# Minibinder mutations against a THAP-type domain-containing protein from Diabrotica

Target sequence: MVRYCVVCKKSSYLHPELSFHLFPVKNQLLFDMWLSVFGLNKEHISKNATVCSEHFKKHDLIIQPSGRVILRKGTVPINIYHKSPEPR

Starting minibinder sequence: SKSLEEVWYEVIDLMPQDVYYELLQNGVIGEADENYEEDRKAMVKYLSKKHPKLGKKFAKMFAAAQ

Predicted complex (target, then binder):
Amino acid sequence: MVRYCVVCKKSSYLHPELSFHLFPVKNQLLFDMWLSVFGLNKEHISKNATVCSEHFKKHDLIIQPSGRVILRKGTVPINIYHKSPEPR
Amino acid sequence: SKSLEEVWYEVIDLMPQDVYYELLQNGVIGEADENYEEDRKAMVKYLSKKHPKLGKKFAKMFAAAQ
């Protein structure tokens, strides 16, 4: 199944090196923290919405022996475009 | 013997990708939001109905945890 990042719109088809992580639906506080990081509206987030591995600190990504990438418990993503928007 | 946390990650590693996403999408487990004691119970209960061979295997693995 092709996954898309709700933040950067990259796809699992075009970017097979990335992992895609569902929002944490069981913990509303953590879910809301994820939304807050990216300024997203909960009403616009489907059950299938994912955030790709580019939006997490490297140490929060656990690579399992099978090659599956999972998140460390309690992980909140980062906005990698958090640099001050410069007037160009 | 292995702790519940260690067995949890072994179980996740062994789980087929489609089943892993099924558990996440149905709110049976949460990525980054693990409560290993409660989540292993929910996982085994769900899998016993939907994927009974896999549910039995993981139940045995969890039963061996500390």

All structures and binding outcomes described here were computed, and none has experimental support.

## The binder's loops and helix 2

The first candidate, M15L+E34P, was predicted to stabilize the complex and became the parent. Binder L15, in the loop after helix 1, kept methionine's backbone hydrogen bond to target R68. In the long loop after helix 2, E34 had only grazed target K73, and P34 made no lasting contact. Elsewhere, the binder gained packing on target S66 and I70 but lost contacts with K26, H21 and T75. These changes did not clearly explain the improvement, although proline may have stiffened the loop.

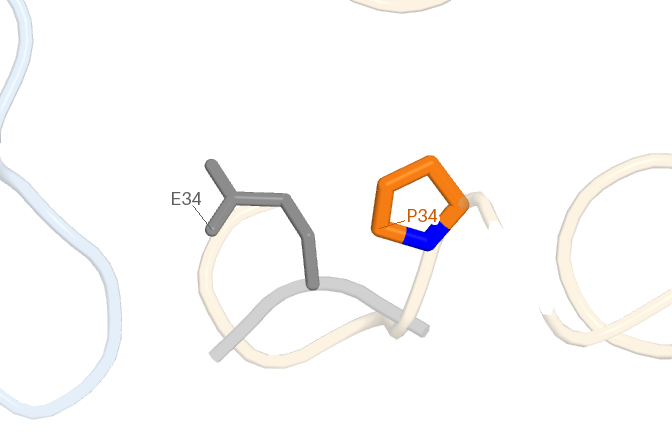
The E34P site, with no target residue near enough to draw; close-ups show old side chains in gray, new ones in orange and target residues in blue. In every panel, a dashed line is a polar contact in that particular model; the text counts only contacts that most of the models share.

Q25W, in helix 2, was predicted to be severely damaging. Binder Q25 had rested on target L22 and hydrogen-bonded to N48 and the K47 backbone. With tryptophan, no reliable binding pose emerged, suggesting that a bulky ring was a poor substitute for the amide at this polar patch.

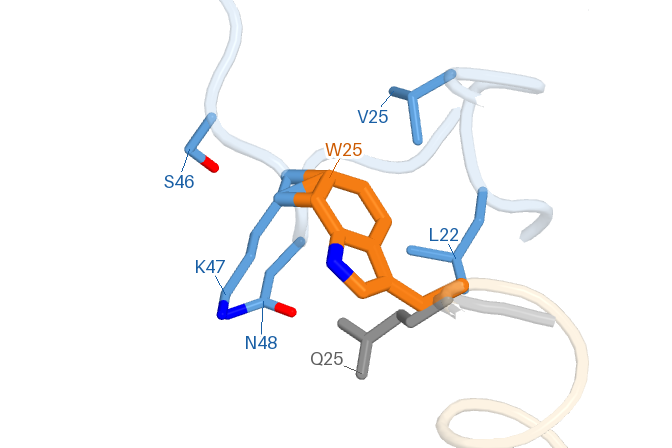
Q25W with target L22, V25, S46, K47 and N48.

Y20A, also in helix 2, ranked far lower than the parent. The binder's tyrosine had lain against target R68 and I70, whereas the alanine candidate could not be placed with confidence. A methyl group probably left too much of that surface uncovered.

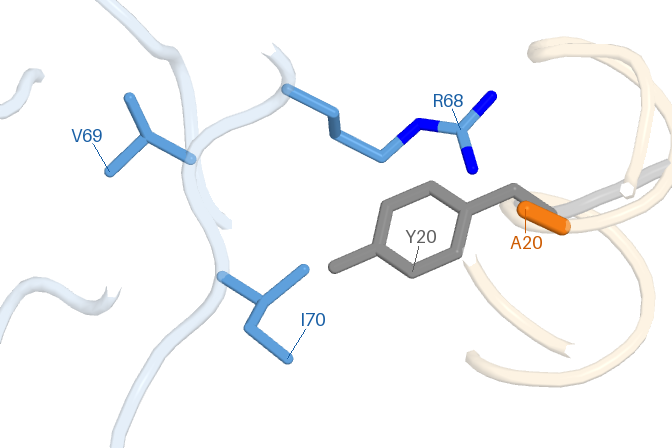
Y20A with target R68, V69 and I70.

Predicted binding was much weaker for Y21Q+E31Y. In helix 2, binder Y21 had packed against target R3 and L22 and hydrogen-bonded to the F20 backbone, while E31, in the long loop, had only brushed the surface around target P24 and L30. The pose became uncertain, and either the lost ring at 21 or the added ring at 31 could have been responsible.

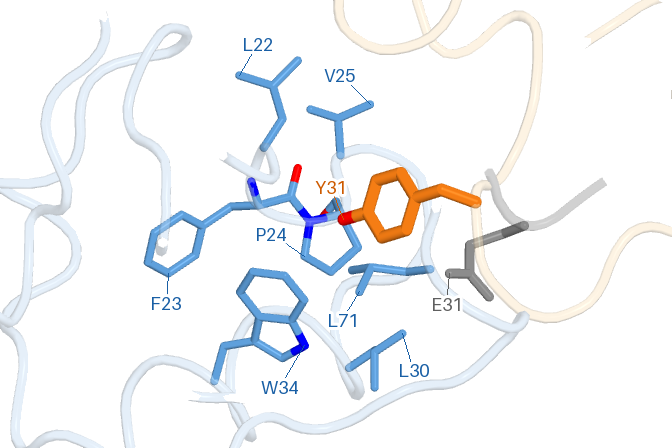
E31Y with nearby target residues, including P24, L30, W34 and L71.

Q17M+G27A was computed to be highly unfavorable and gave no dependable pose. Methionine could not reproduce the hydrogen bond from binder Q17, in helix 2, to target R68. Alanine added a methyl group where the loop residue G27 had passed close to target V25 and K26. The two effects could not be separated.

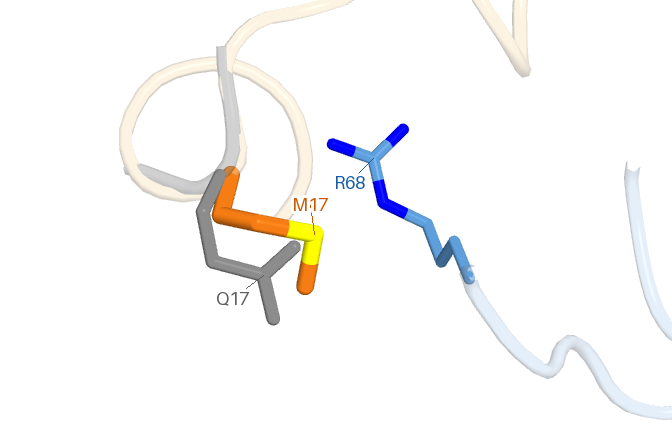
Q17M with target R68.

Y20F+G27N was predicted to destabilize the complex greatly. Phenylalanine retained the ring that had covered target R68 and I70, lacking only the hydroxyl, while asparagine replaced the binder's glycine near target V25 and K26. The binding mode was again unresolved, so the value of the hydroxyl remained unknown.

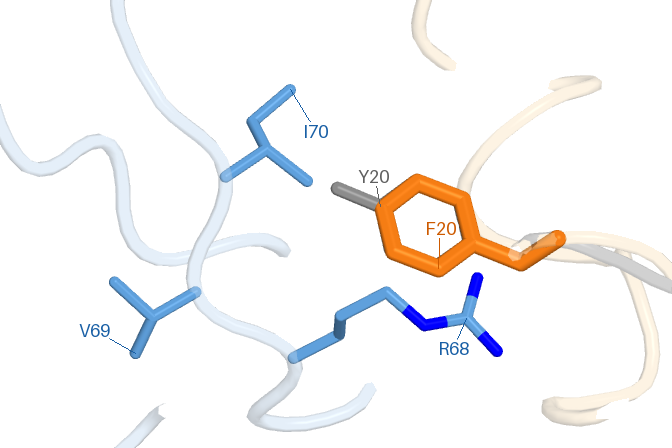
Y20F with target R68, V69 and I70.

G27Q alone also ranked far lower and left the binder without a convincing pose. Because G27 had scarcely contacted target V25 and K26, the loop probably needed its small size or its access to unusual backbone angles. Loss of this glycine might therefore have been enough to account for the previous two results as well.

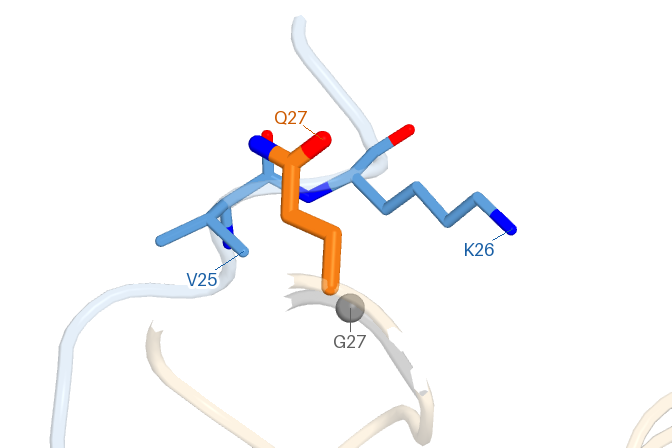
G27Q with target V25 and K26.

## Contacts around target R68 and K26

Q17A+D33E was predicted to be tolerated, with essentially no change, and the parent was retained. Binder A17 gave up the hydrogen bond to target R68, and Y20 lost its packing on I70. In the long loop, D33 had only skimmed target K73, whereas the longer E33 lay against K26, N27 and L30 and hydrogen-bonded to N27. Either the gains offset the losses or these contacts mattered little.

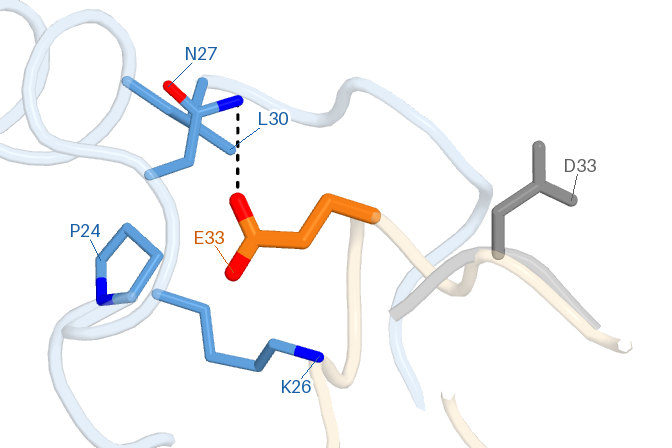
D33E with target P24, K26, N27 and L30.

D13S+E31W was predicted to be very damaging, and no credible pose was found. Binder D13, in helix 1, had packed on target Q64 and S66 and hydrogen-bonded to both the backbone and side chain of S66. Serine may have been too short to do this, or tryptophan too large for the loop position where E31 had lightly touched the target.

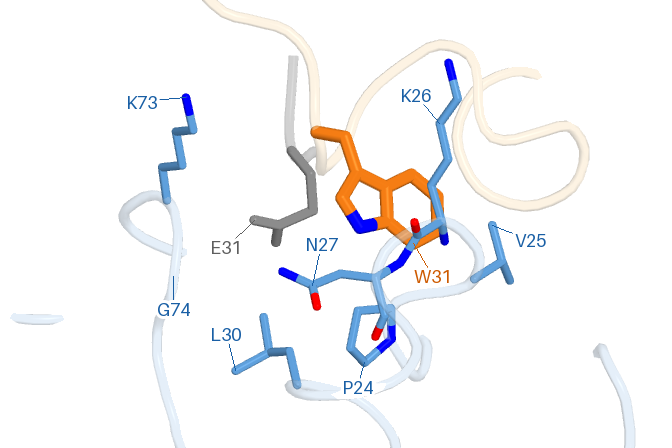
E31W with nearby target residues, including P24, N27, L30 and K73.

V28I+G30D was computed to be favorable and was adopted as the parent. In the long loop, binder V28 had lacked a stable contact and G30 had merely approached target K73. I28 now formed a backbone hydrogen bond to target K26, while D30 packed on P24 and K26 and hydrogen-bonded to the K26 backbone. Binder E31 gained packing on target H21 and I70, and D33 on N27, although Y20 lost contact with I70. Together, the mutations appeared to seat the loop more closely, with aspartate supplying a hydrogen-bond acceptor that glycine lacked.

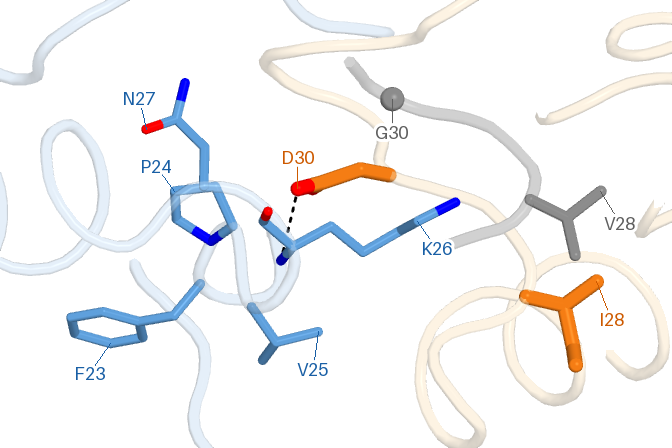
V28I+G30D with target F23, P24, V25, K26 and N27.

## The surface around target H21, L22 and L71

Y21D+L24W, both in helix 2, ranked lower than the new parent. Binder D21 formed a salt bridge with target R3 and still touched L22, but lost tyrosine's hydrogen bond to the F20 backbone. Whereas L24 had packed only on target L22, W24 also reached P24, W34 and L71 and hydrogen-bonded to the L22 backbone. The pose shifted, perhaps to accommodate the larger ring. Despite further new contacts, the loss of binder Y20's packing on target R68 and of the hydrogen bonds from Q25 to N48 and I28 to K26 may have outweighed the gains.

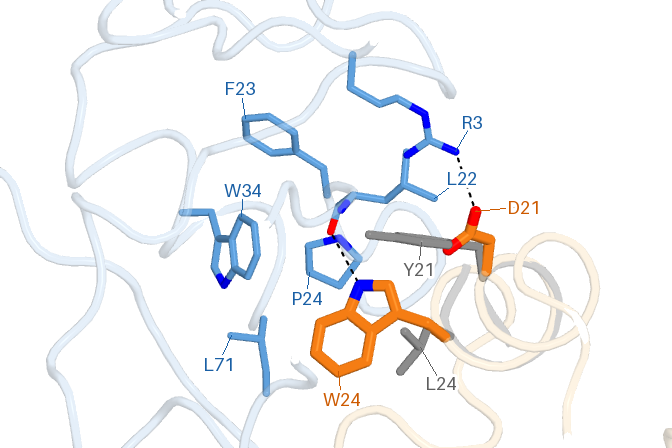
Y21D+L24W with target R3, L22, F23, P24, W34 and L71.

For the loop mutations I29S+E31V, predicted binding was far weaker and the pose was indeterminate. Binder I29 had made little contact with target K26, but E31 had by now packed on H21, I70 and L71 and hydrogen-bonded to H21 and the L71 backbone. Valine's side chain could make neither bond, a plausible cause, although a structural role for I29 was not excluded.

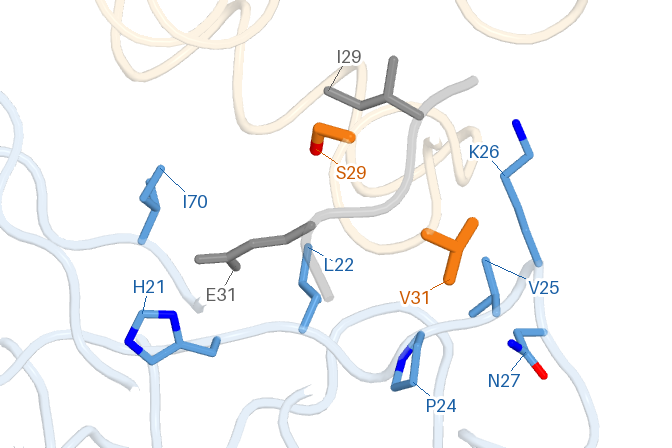
I29S+E31V with nearby target residues, including H21, K26 and I70.

Y21M ranked about level with the parent and was not carried forward. The binder's methionine kept the packing on target L22 but dropped the contacts with R3 and the F20 backbone. Nonpolar coverage of L22 thus seemed to be the main contribution of this helix 2 position.

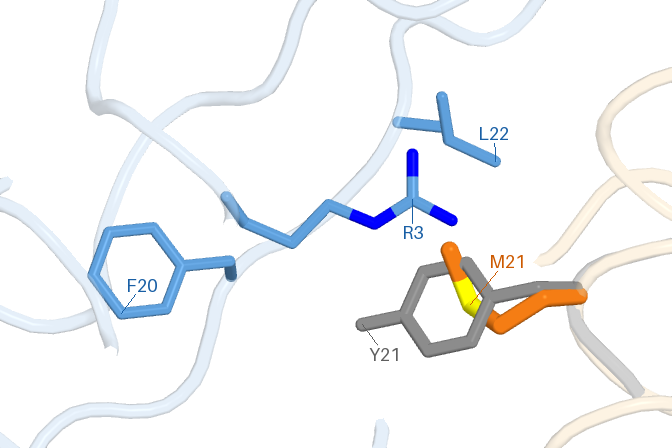
Y21M with target R3, F20 and L22.

E31D was predicted to be advantageous and became the parent. The binder's aspartate preserved the hydrogen bonds to target H21 and the L71 backbone, along with packing on L71, but no longer packed on H21 or I70. Improvement despite reduced packing suggested that a shorter, less flexible side chain held the carboxylate in place at lower cost.

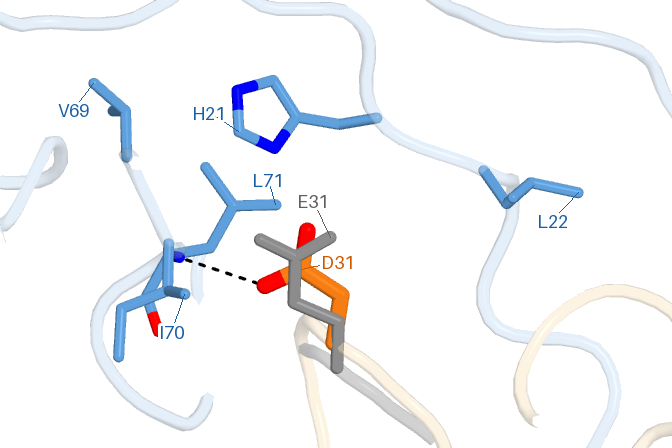
E31D with target H21, L22, V69, I70 and L71.

A32K+Y36L was predicted to destabilize the complex substantially. In the long loop, binder A32 had packed on target W34 and shared a backbone hydrogen bond with G74. K32 kept both, adding packing on P24 and L71 and a hydrogen bond to the L22 backbone. In helix 3, Y36L removed a faint contact with target K73. Meanwhile, binder D30 lost its contacts with target P24 and the K26 backbone, and D31 its bond to H21. Fitting a long, charged side chain into a largely nonpolar site may have disturbed these neighbors, though Y36L could have contributed.

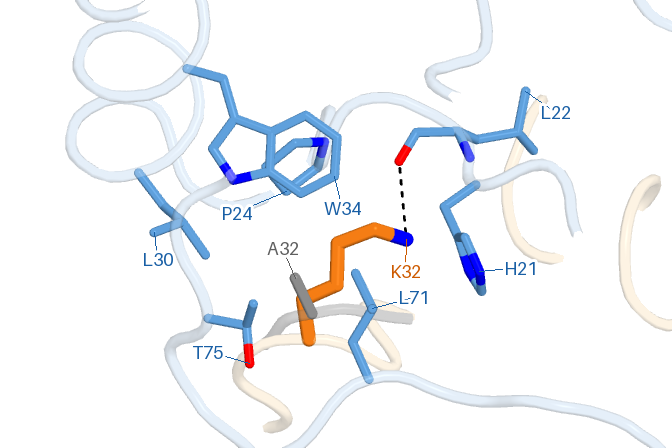
A32K with nearby target residues, including L22, P24, W34 and L71.

## The helical contacts from target R3 to S66

Y21D+P34D was computed to be strongly unfavorable. This time binder D21 made no persistent contact, forfeiting tyrosine's interactions with target R3, F20 and L22. In this parent, P34 had packed on target K73 and formed a backbone hydrogen bond to it; D34 kept only the packing. Binder Q25 also lost its bond to target N48, and D33 its contact with L30. New helix 1 packing on target I62, I70 and K73 apparently could not compensate for an exposed L22 or a looser loop.

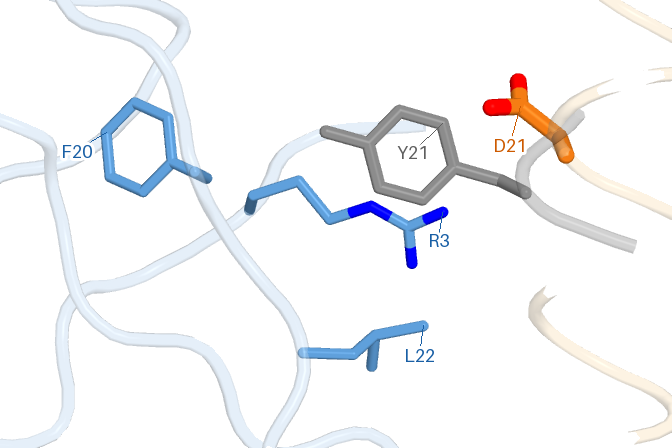
Y21D with target R3, F20 and L22.

L24V+Q25W, in helix 2, ranked far lower. Binder V24 still touched target L22, W25 packed on M1, L22 and N48, and A32 gained contact with P24, but the hydrogen bond from Q25 to N48 was gone. As with Q25W alone, the result suggested that this site preferred an amide to aromatic bulk, although the smaller valine may have added to the penalty.

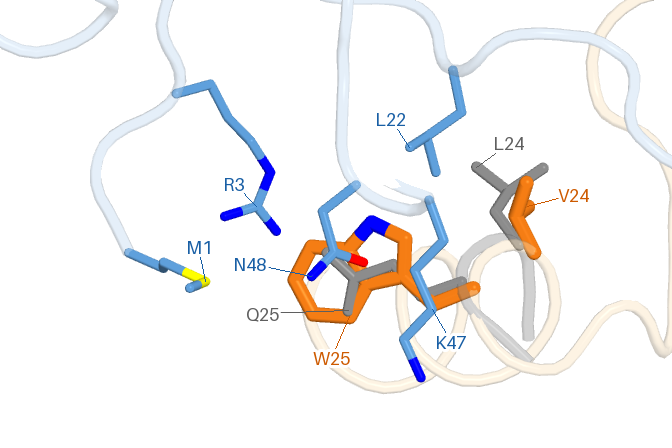
L24V+Q25W with target M1, R3, L22, K47 and N48.

D13E+L24H was predicted to be highly damaging. In helix 1, binder E13 retained aspartate's packing on target Q64, P65 and S66 and its hydrogen bonds to S66, and in helix 2, H24 still met target L22. The losses lay in the long loop: binder D31 gained packing on target I70 but lost its bond to H21, and I28 and D30 lost theirs to K26. The more polar histidine may have unsettled the adjoining loop, but the local contacts did not establish a cause.

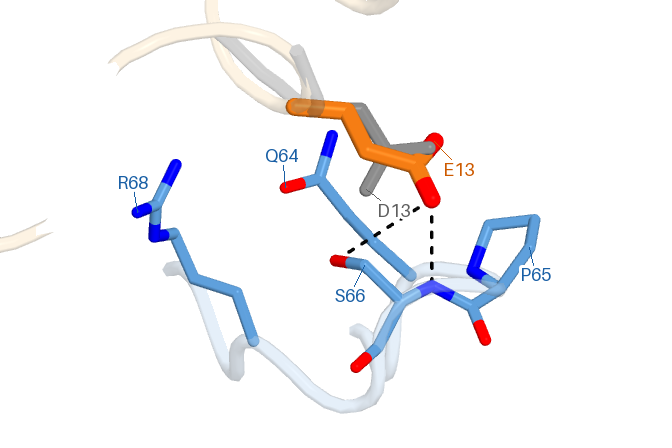
D13E with target Q64, P65, S66 and R68.

## What the target favors in a binder

The best design carried M15L, V28I, G30D, E31D and E34P. It ranked far higher than the starting design, and its interface was predicted with confidence.

Final minibinder sequence: SKSLEEVWYEVIDLLPQDVYYELLQNGIIDDADPNYEEDRKAMVKYLSKKHPKLGKKFAKMFAAAQ

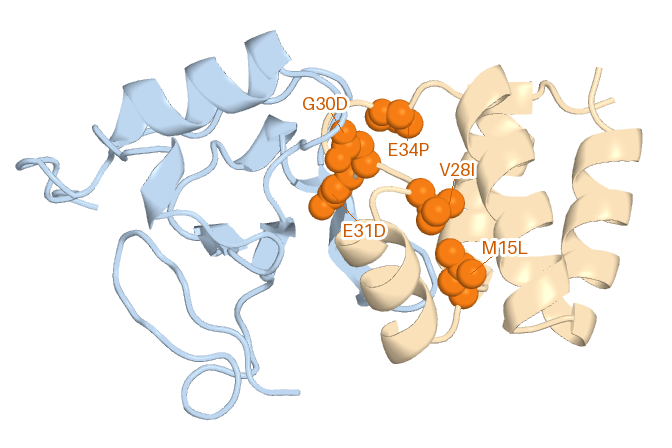
The final complex, with the target in pale blue, the binder in pale orange and side chains that differ from the start as orange spheres.

The predictions favored a long binder loop held against the target by short acidic side chains and backbone hydrogen bonds. Binder D31 engaged target H21 and L71, and was the only improvement traced to a single mutation. I28 and D30 bonded to target K26, A32 fitted against W34 and G74, and P34 met K73. Glycine was preferred at binder position 27, despite making almost no contact.

In helix 2, the predictions favored a large side chain at binder position 20, with tyrosine covering target R68. They also favored tyrosine or methionine at 21 and leucine at 24 against target L22, and glutamine at 25 for N48. Q17 appeared more dispensable. Binder D13 hydrogen-bonded to target S66, although it was never changed alone. The backbone bonds from binder Y9 to target Q64 and from I12 and L15 to R68, and the salt bridge from D39 to K26, persisted without their importance being tested.

The predictions argued against replacing binder G27, trimming Y20 to alanine or placing tryptophan at 25. Evidence from paired mutations also disfavored aspartate at 21, replacements for L24, aromatic or nonpolar residues at 31, and lysine at 32. Added contacts generally failed to improve predicted binding when they came at the expense of the hydrogen bonds to target H21, K26 or N48.